# Side-chain chemistry at a minibinder interface with a HEPN domain-containing protein

A surface that interleaves charged and nonpolar groups poses a chemical problem: a binder must cover the hydrocarbon while finding partners for any polar groups it strips of water. The site considered here, on a HEPN domain-containing protein from Anaerolineae, presents such a mixture across its helices and loops. Every structure and every effect on binding described below comes from computation, not experiment.

Target sequence: MNAESDFEIWIDHAEDDANAAGKLLRGKKPSIYGACFHAQQCAEKYMKALLVVKGKRFPMIHDLVTINDLLQRAGINMEVSENDLGLLSSYAVRARYSGEHPEMEDAKEAIQIAKTIRKFSRTFLELK

Starting minibinder, 67 residues: MSAEKIRKLKSYLSRLKVLYDENEDNPEIQKKIKKLAEKYKKALETGDENFIEFSNLDEMAEWLKSQ

Structure prediction before any mutation:
């Protein structure tokens, strides 16, 4: 176990995901799905860090709508819509079940939603 | 099935995982949770869009208690 607190480990990994999402969109052959995936992972890890700081336990879940339900129970109210959270959670699932594949605009939206969550979370955690 | 309905079913299953964990000492509620989870899993498998919907975790929890 390193000397970092549990929530700081989540933040470190979330920052890796934020960087990956940006890089995956800017290459010569952008990875739309990869950018969406890492944007979702960034958001998930920040939201779980908030639960950890509030001393809340949670099962292994990845659905941002459910995680946000738990945050609201803990008194944390992000100004991010359920629709945006659901979209961010679902990009891989949408491609698999509906035949709809994410497009560049979906990846840009996913990154923007993740940035909103990142900004809120860092402010809440008093990080720079 | 529409992407929105698939998204809802996945979220409902996720909510049920939370509720199952929260009710570890209540077998009667856990049985109801398992039944609802099986209905959602079946809906995903078959594309059946006629499933009960909830606005949030607490609404689902209250409904389960009332069954």
């Amino acid at each position: 176990m390193n000397a970092e607190s549990d929530f700081e480990i989540w933040i470190d990994h979330a920052e890796d995901d934020a960087n990956a999402a940006g890089k995956l969109l800017r290459g010569k052959k952008p990875s739309i799905y990869g950018a969406c995936f890492h944007a979702q992972q960034c958001a998930e890890k920040y939201m779980k860090a908030l639960l950890v700081v509030k001393g809340k336990r949670f099962p292994m879940i990845h659905d941002l709508v459910t995680i946000n339900d738990l945050l609201q129970r803990a008194g944390i109210n992000m100004e991010v819509s359920e629709n945006d959270l659901g979209l961010l959670s679902s990009y891989a699932v949408r491609a698999r079940y509906s035949g709809e594949h994410p497009e560049m605009e979906d990846a840009k939206e996913a990154i923007q939603i993740a940035k909103t969550i990142r900004k809120f979370s860092r402010t809440f955690l008093e990080l720079k | 099935m529409s992407a929105e309905k698939i998204r809802k079913l996945k979220s409902y299953l996720s909510r049920l995982k939370v509720l199952y964990d929260e009710n570890e000492d209540n077998p009667e509620i856990q049985k109801k949770i398992k039944k609802l989870a099986e209905k959602y899993k079946k809906a995903l498998e078959t594309g059946d869009e006629n499933f009960i919907e909830f606005s949030n975790l607490d609404e689902m929890a209250e409904w389960l208690k009332s069954q």

The binder meets the target through its first and third helices. Each variant makes one or more swaps in the reference, meaning the best design so far, and is compared with it. Swaps carry forward only when a variant becomes the reference.

## 1. K17E+E22R

In the binder's first helix, K17 has no consistent partner, while E22 forms a salt bridge with target R73. Reversing both charges is a predicted loser for binding, by a wide margin. The variant cannot be placed reliably on the target. Repulsion between the new arginine and target R73 is plausible, but the swaps are not tested separately.

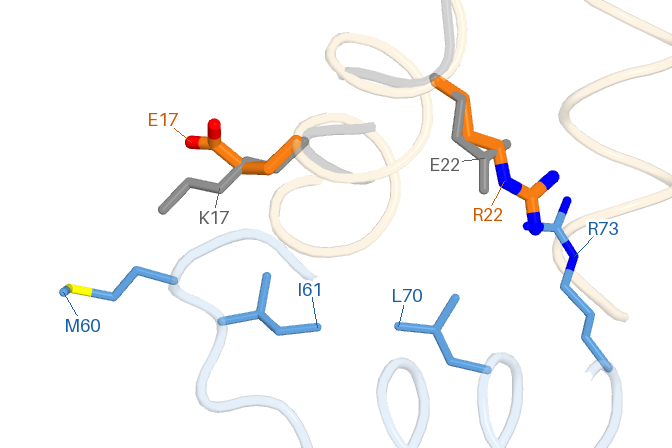
K17E+E22R overlaid on the reference pose, with old side chains gray, new ones orange, and target M60, I61, L70 and R73 blue. Only one of the repeated predictions is pictured each time, with dashes for its possible hydrogen bonds; the discussion ignores those that don't recur across predictions.

## 2. R7Y

Binder R7, in the first helix, lies against target G86, L87 and S90. Following R7Y, the complex shows improved predicted binding, and this variant becomes the reference. Tyrosine hydrogen-bonds to target D63 and rests on target G86, S89 and S90. Nearby, binder I6 reaches target V93, and binder K10 meets target V93 and Y97. A donor that reaches the aspartate probably helps seat this end of the helix.

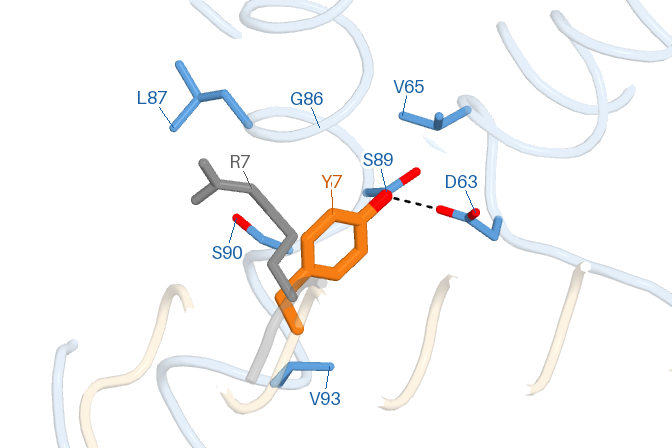
R7Y with target D63, G86, L87, S89 and S90.

## 3. S14G

Binder S14, midway along the first helix, hydrogen-bonds to target T66. Computationally, S14G binds far less favorably than the reference. Glycine only grazes target I61 and T66, and binder V18 loses target I61, although binder S11 gains a backbone hydrogen bond to target T66. The missing hydroxyl and glycine's tendency to destabilize helices may both contribute.

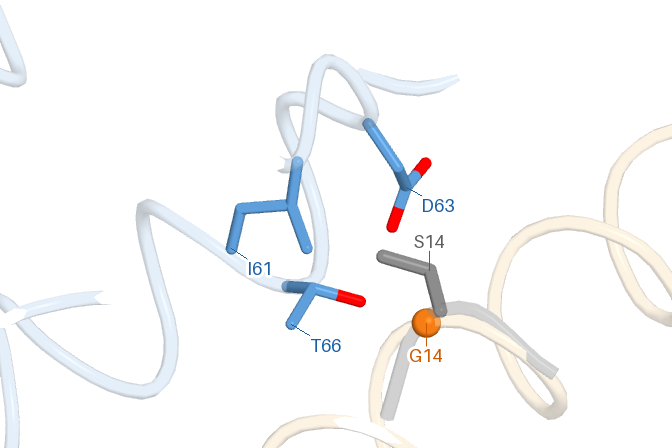
S14G with target I61, D63 and T66.

## 4. E22M

This swap replaces the binder glutamate paired with target R73 by an uncharged, flexible chain. Predicted engagement of the target wanes. Methionine lies against the arginine without a salt bridge, while binder L57 loses both its contact with target R73 and its backbone hydrogen bond to target D69. The cost may lie as much in that disturbance as in the lost charge.

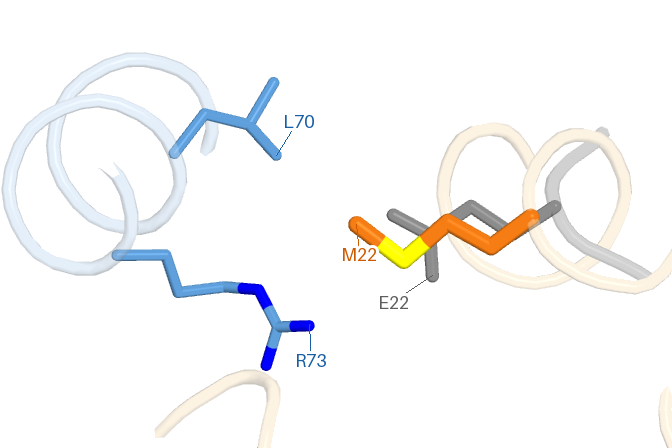
E22M with target L70 and R73.

## 5. Y7L

Binder Y7 donates a hydrogen bond to target D63 and covers target G86, S89 and S90. With leucine in its place, the modelled grip loosens. L7 touches target S90 and V93 but has no polar group to offer the aspartate, which suggests that nonpolar contact alone cannot replace the tyrosine.

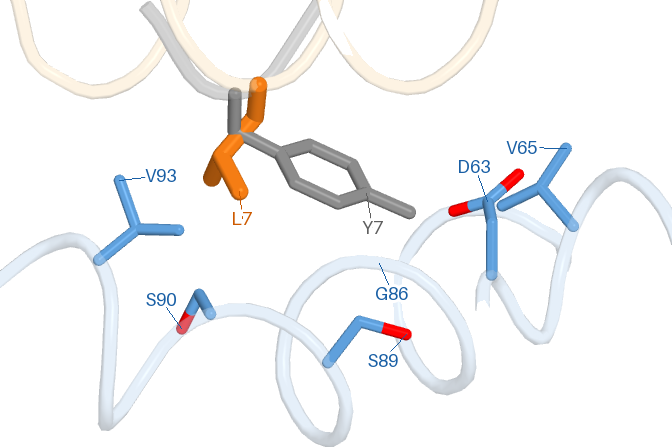
Y7L with target D63, G86, S89, S90 and V93.

## 6. K10E+K17A

In the current reference, binder K10 lies along target V93 and Y97, and binder K17 hydrogen-bonds to the backbone of target M60. The paired swap comes out as a heavy loser for predicted binding. E10 trades the lysine's packing for a hydrogen bond to target Y97, while A17 merely brushes target P59. A carboxylate beside a nonpolar patch, the lost backbone bond, or both could be responsible.

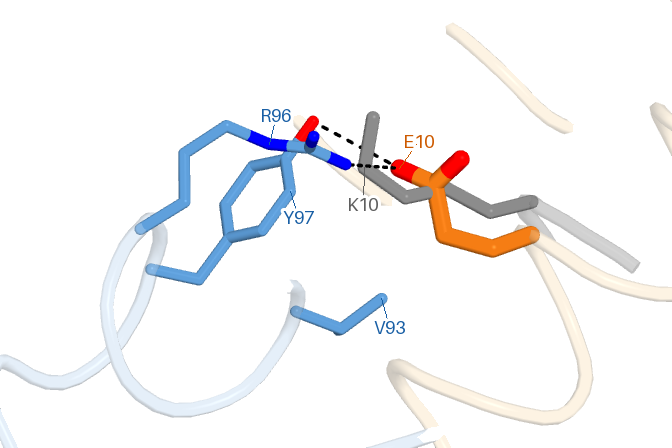
K10E with target V93, R96 and Y97.

## 7. L57Q

Binder L57, in the third helix, sits against target D69 and R73 and makes a backbone hydrogen bond to the aspartate. Following L57Q, the modelled complex shows severely impaired binding. Glutamine keeps only faint contact with target D69, and binder D58 loses its salt bridge to target R73. Leucine's fit probably holds this segment where its acidic neighbor can pair.

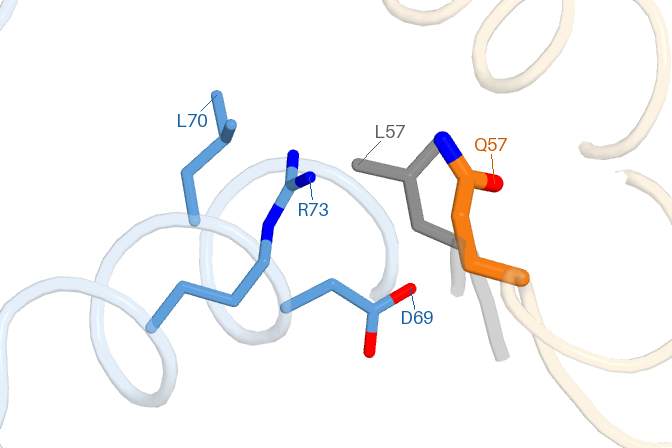
L57Q with target D69, L70 and R73.

## 8. Y7Q+K10F

Binder Y7 bonds to target D63, and binder K10, a helical turn away, contacts target V93 and Y97. The variant carrying both swaps is computed to bind more favorably and becomes the reference. Q7 preserves the hydrogen bond, and F10 covers the same residues as the lysine. Binder S11 gains a backbone bond to target T66, while binder I6 loses target V93. An aromatic ring plausibly suits the valine and tyrosine better than a charged chain does, although neither swap can be credited alone.

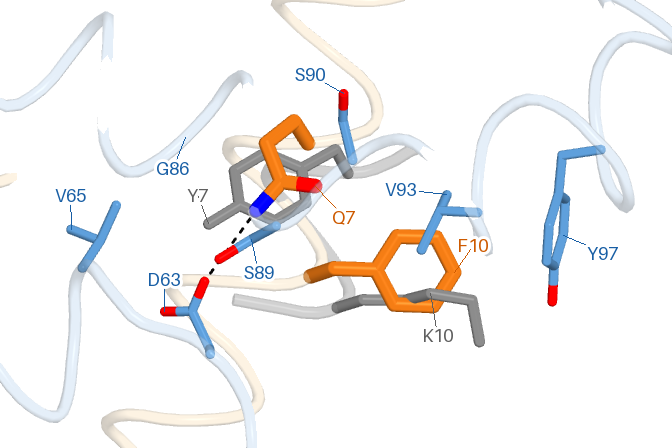
Y7Q+K10F with target D63, G86, S90, V93 and Y97.

## 9. S11T

Binder S11 hydrogen-bonds to target D63, touches target V65 and makes a backbone bond to target T66. With threonine here, predicted engagement intensifies, and the swap joins the reference. T11 drops the backbone bond but keeps the bond to target D63 and fits against both that residue and target V65. Binder I6 regains target V93. The added methyl group seems to improve packing without sacrificing the hydroxyl.

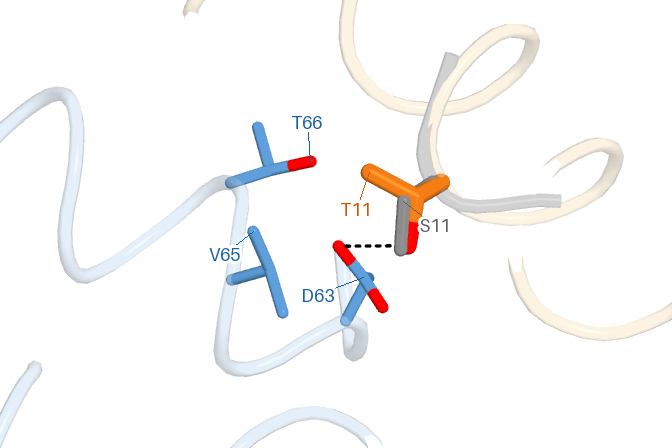
S11T with target D63, V65 and T66.

## 10. L57H

Histidine replaces the binder leucine that rests on target D69 and R73. The predicted grip loosens sharply. H57 scarcely reaches either residue, and the bridge from binder D58 to target R73 disappears. As with glutamine, a polar replacement appears unable to reproduce leucine's fit.

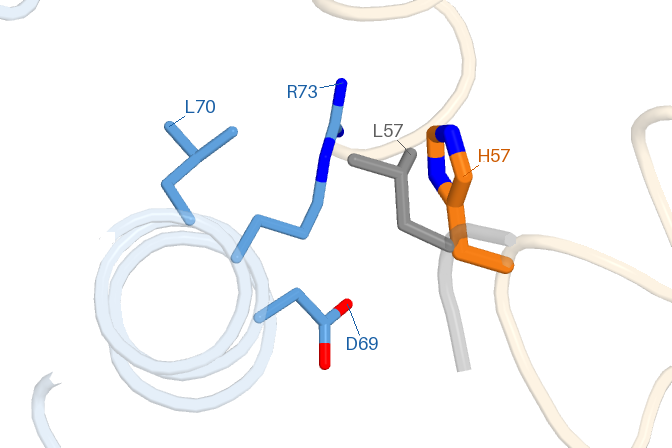
L57H with target D69, L70 and R73.

## 11. I6V+E22I

Binder I6 contacts target V93 and Y97, while binder E22 pairs with target R73. Together the swaps rate as about neutral for predicted binding, so the reference stands. V6 keeps the same partners, and I22 only skims the arginine. The salt bridge seems dispensable in this setting, unless valine compensates for its loss.

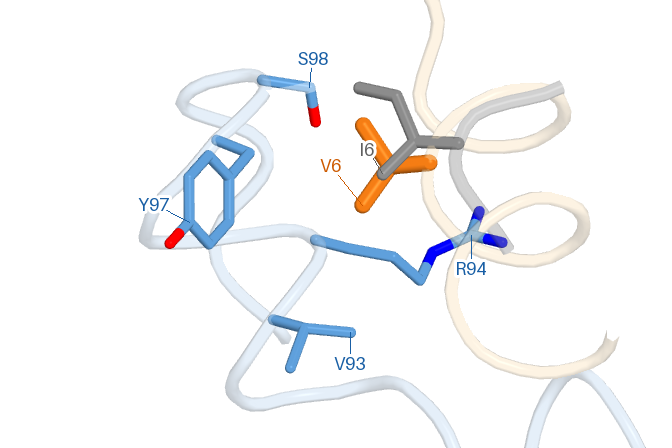
I6V with target V93, R94, Y97 and S98.

## 12. T11Y

Binder T11 nestles against target D63 and V65, hydrogen-bonding to the former. Following T11Y, computed binding is greatly impaired. No dependable arrangement of the complex emerges, so there are no new contacts to interpret. A space that accepts serine or threonine is probably too small for an aromatic ring.

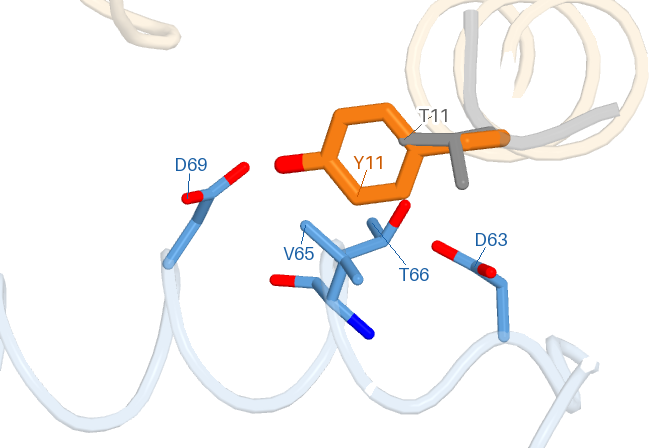
T11Y overlaid on the reference pose, with target D63, V65, T66 and D69.

## 13. V18I+E22K

Binder V18 occupies a nonpolar patch formed by target P59, I61 and L70, a turn from the bridge between binder E22 and target R73. Computationally, this variant binds much less favorably than the reference. I18 retains the patch and adds target T66, while K22 brings positive charge close to the arginine. Binder I6, Q7 and S14 also lose contacts. Repulsion is a likely cause, consistent with the variant containing E22R, though isoleucine's extra bulk may contribute.

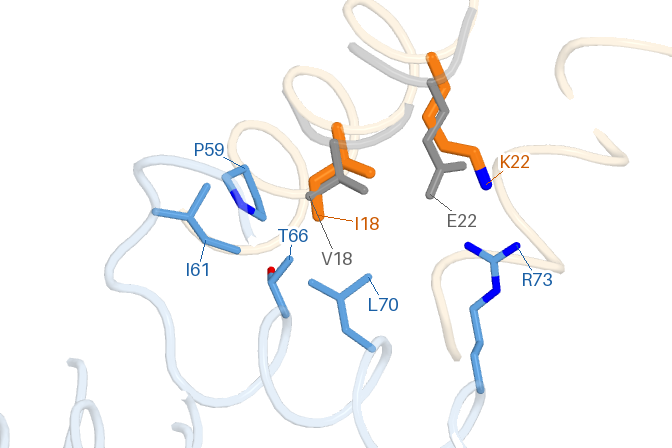
V18I+E22K with target P59, I61, T66, L70 and R73.

## 14. I6Y+T11W

These swaps enlarge binder I6, beside target V93 and Y97, and binder T11, beside target D63 and V65. Predicted engagement wanes steeply. The binder's position becomes uncertain. Crowding at position 11 would agree with T11Y, but an effect of I6Y cannot be excluded.

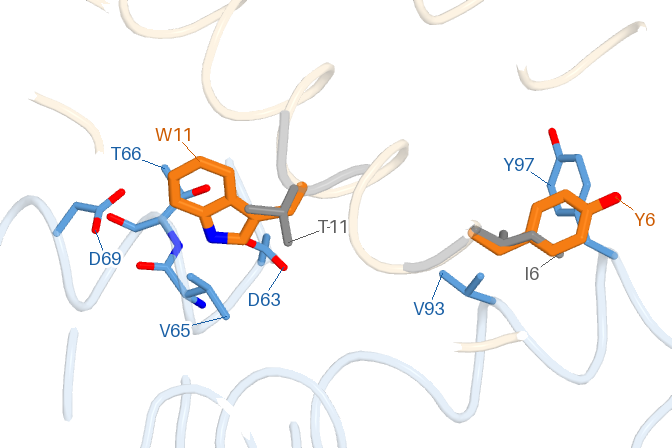
I6Y+T11W overlaid on the reference pose, with target D63, V65, V93 and Y97.

## 15. L57F

Here an aromatic ring replaces the binder leucine adjoining target D69 and R73. The modelled grip loosens. Phenylalanine still touches both residues, but the backbone hydrogen bond is gone, as is the salt bridge from binder D58. Retained packing may explain why the penalty is milder than for glutamine or histidine, while leucine's shape still appears to fit best.

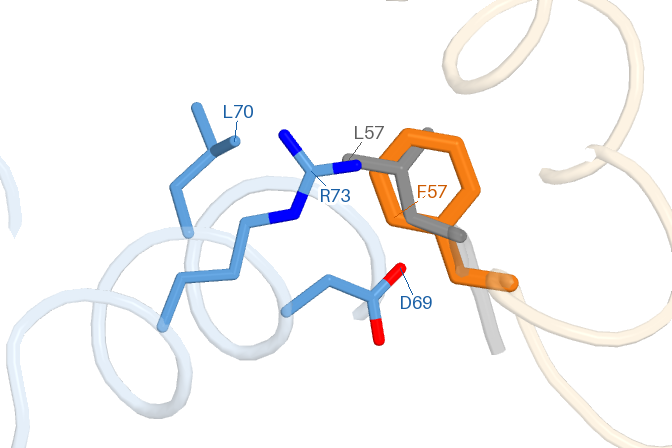
L57F with target D69, L70 and R73.

## 16. D58Y

Binder D58 forms the third helix's salt bridge with target R73. D58Y counts as a loser for predicted binding. Tyrosine finds no lasting partner, and binder L57 loses its backbone bond to target D69 and its contact with target R73. Binder positions 57 and 58 thus appear to support each other.

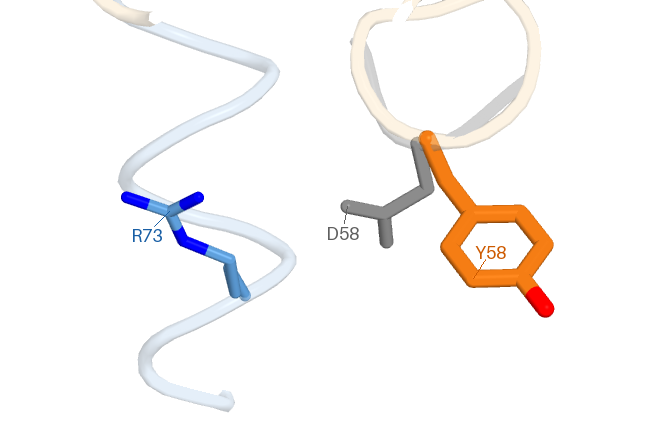
D58Y with target R73.

## 17. E22W

Tryptophan replaces binder E22, the first helix's partner for target R73. Predicted engagement persists essentially unchanged, and the reference is kept. W22 lies across target L70 and R73; binder L44 gains contact with target Y97, while binder L57 loses the arginine. The broad ring may repay the missing salt bridge through packing. The contacts do not fully explain why methionine, tried in an earlier reference, fares worse than tryptophan or isoleucine.

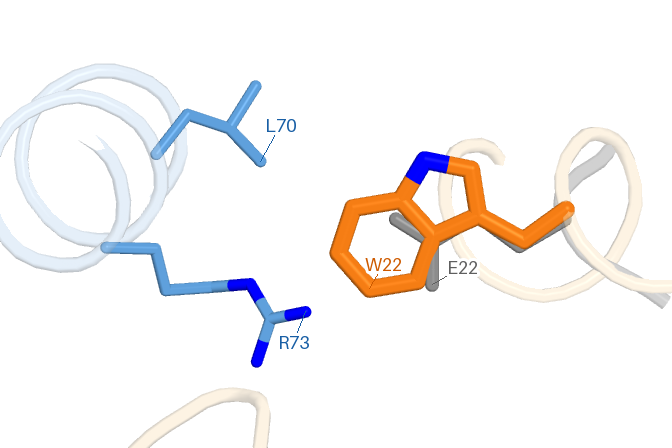
E22W with target L70 and R73.

## 18. R15Q+D58L

Binder R15 lies against target T66 and forms a salt bridge with target D69, while binder D58 pairs with target R73. Following the removal of both charges, predicted binding is severely impaired. The complex has no well-defined geometry. Losing a charge pair from each contacting helix may leave the binder poorly oriented, but the share due to R15Q is unknown.

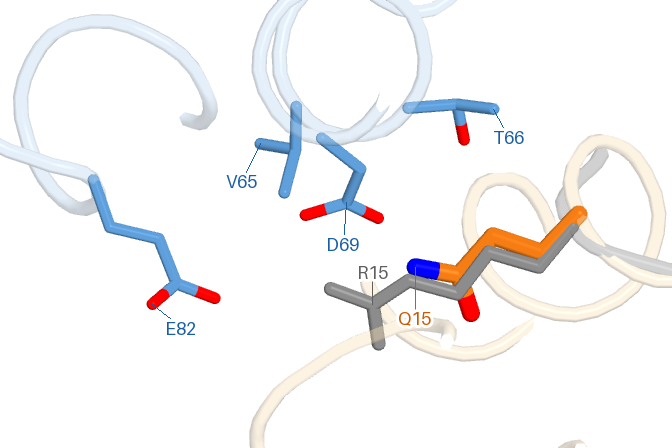
R15Q overlaid on the reference pose, with target V65, T66, D69 and E82.

## The resulting design and what the target favors

The best design is variant 9, which differs from the start by R7Q+K10F+S11T and is predicted to bind far better.

Final sequence: MSAEKIQKLFTYLSRLKVLYDENEDNPEIQKKIKKLAEKYKKALETGDENFIEFSNLDEMAEWLKSQ

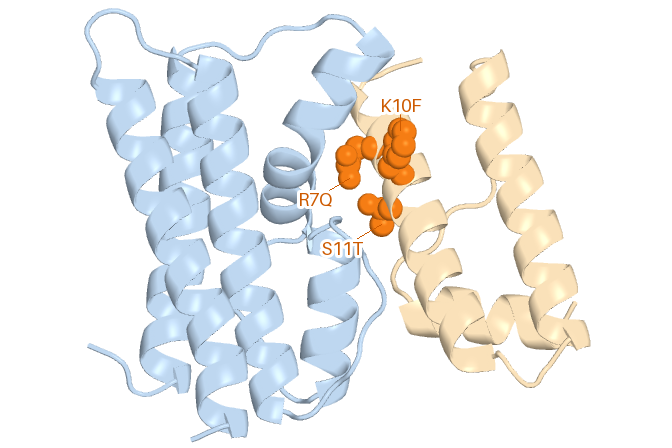
The final complex, with the target pale blue, the binder pale orange and the side chains of R7Q+K10F+S11T as orange spheres.

The predictions favor a first helix with a compact polar center. Target D63 is best served by a hydrogen-bond donor at binder position 7, glutamine or tyrosine, together with threonine at 11, while serine at 14 bonds to target T66. Nonpolar contacts flank this center: binder I6 and F10 cover target V93 and Y97, and binder V18 meets target P59, I61 and L70. The support for F10 comes only from its pairing with Q7.

Around target D69 and R73, the models favor binder L57 and D58 together. Binder R15 and K17 make polar contacts that seem worth retaining, though neither is changed alone. Binder position 22 is more permissive, accepting glutamate, tryptophan or, alongside I6V, isoleucine.

The binder substitutions that the predictions disfavor are leucine at 7, large rings at 11, glycine at 14, methionine at 22, polar or aromatic residues at 57, and tyrosine at 58. On the evidence of paired swaps, they also argue against negative charge at 10 and positive charge at 22, next to target R73.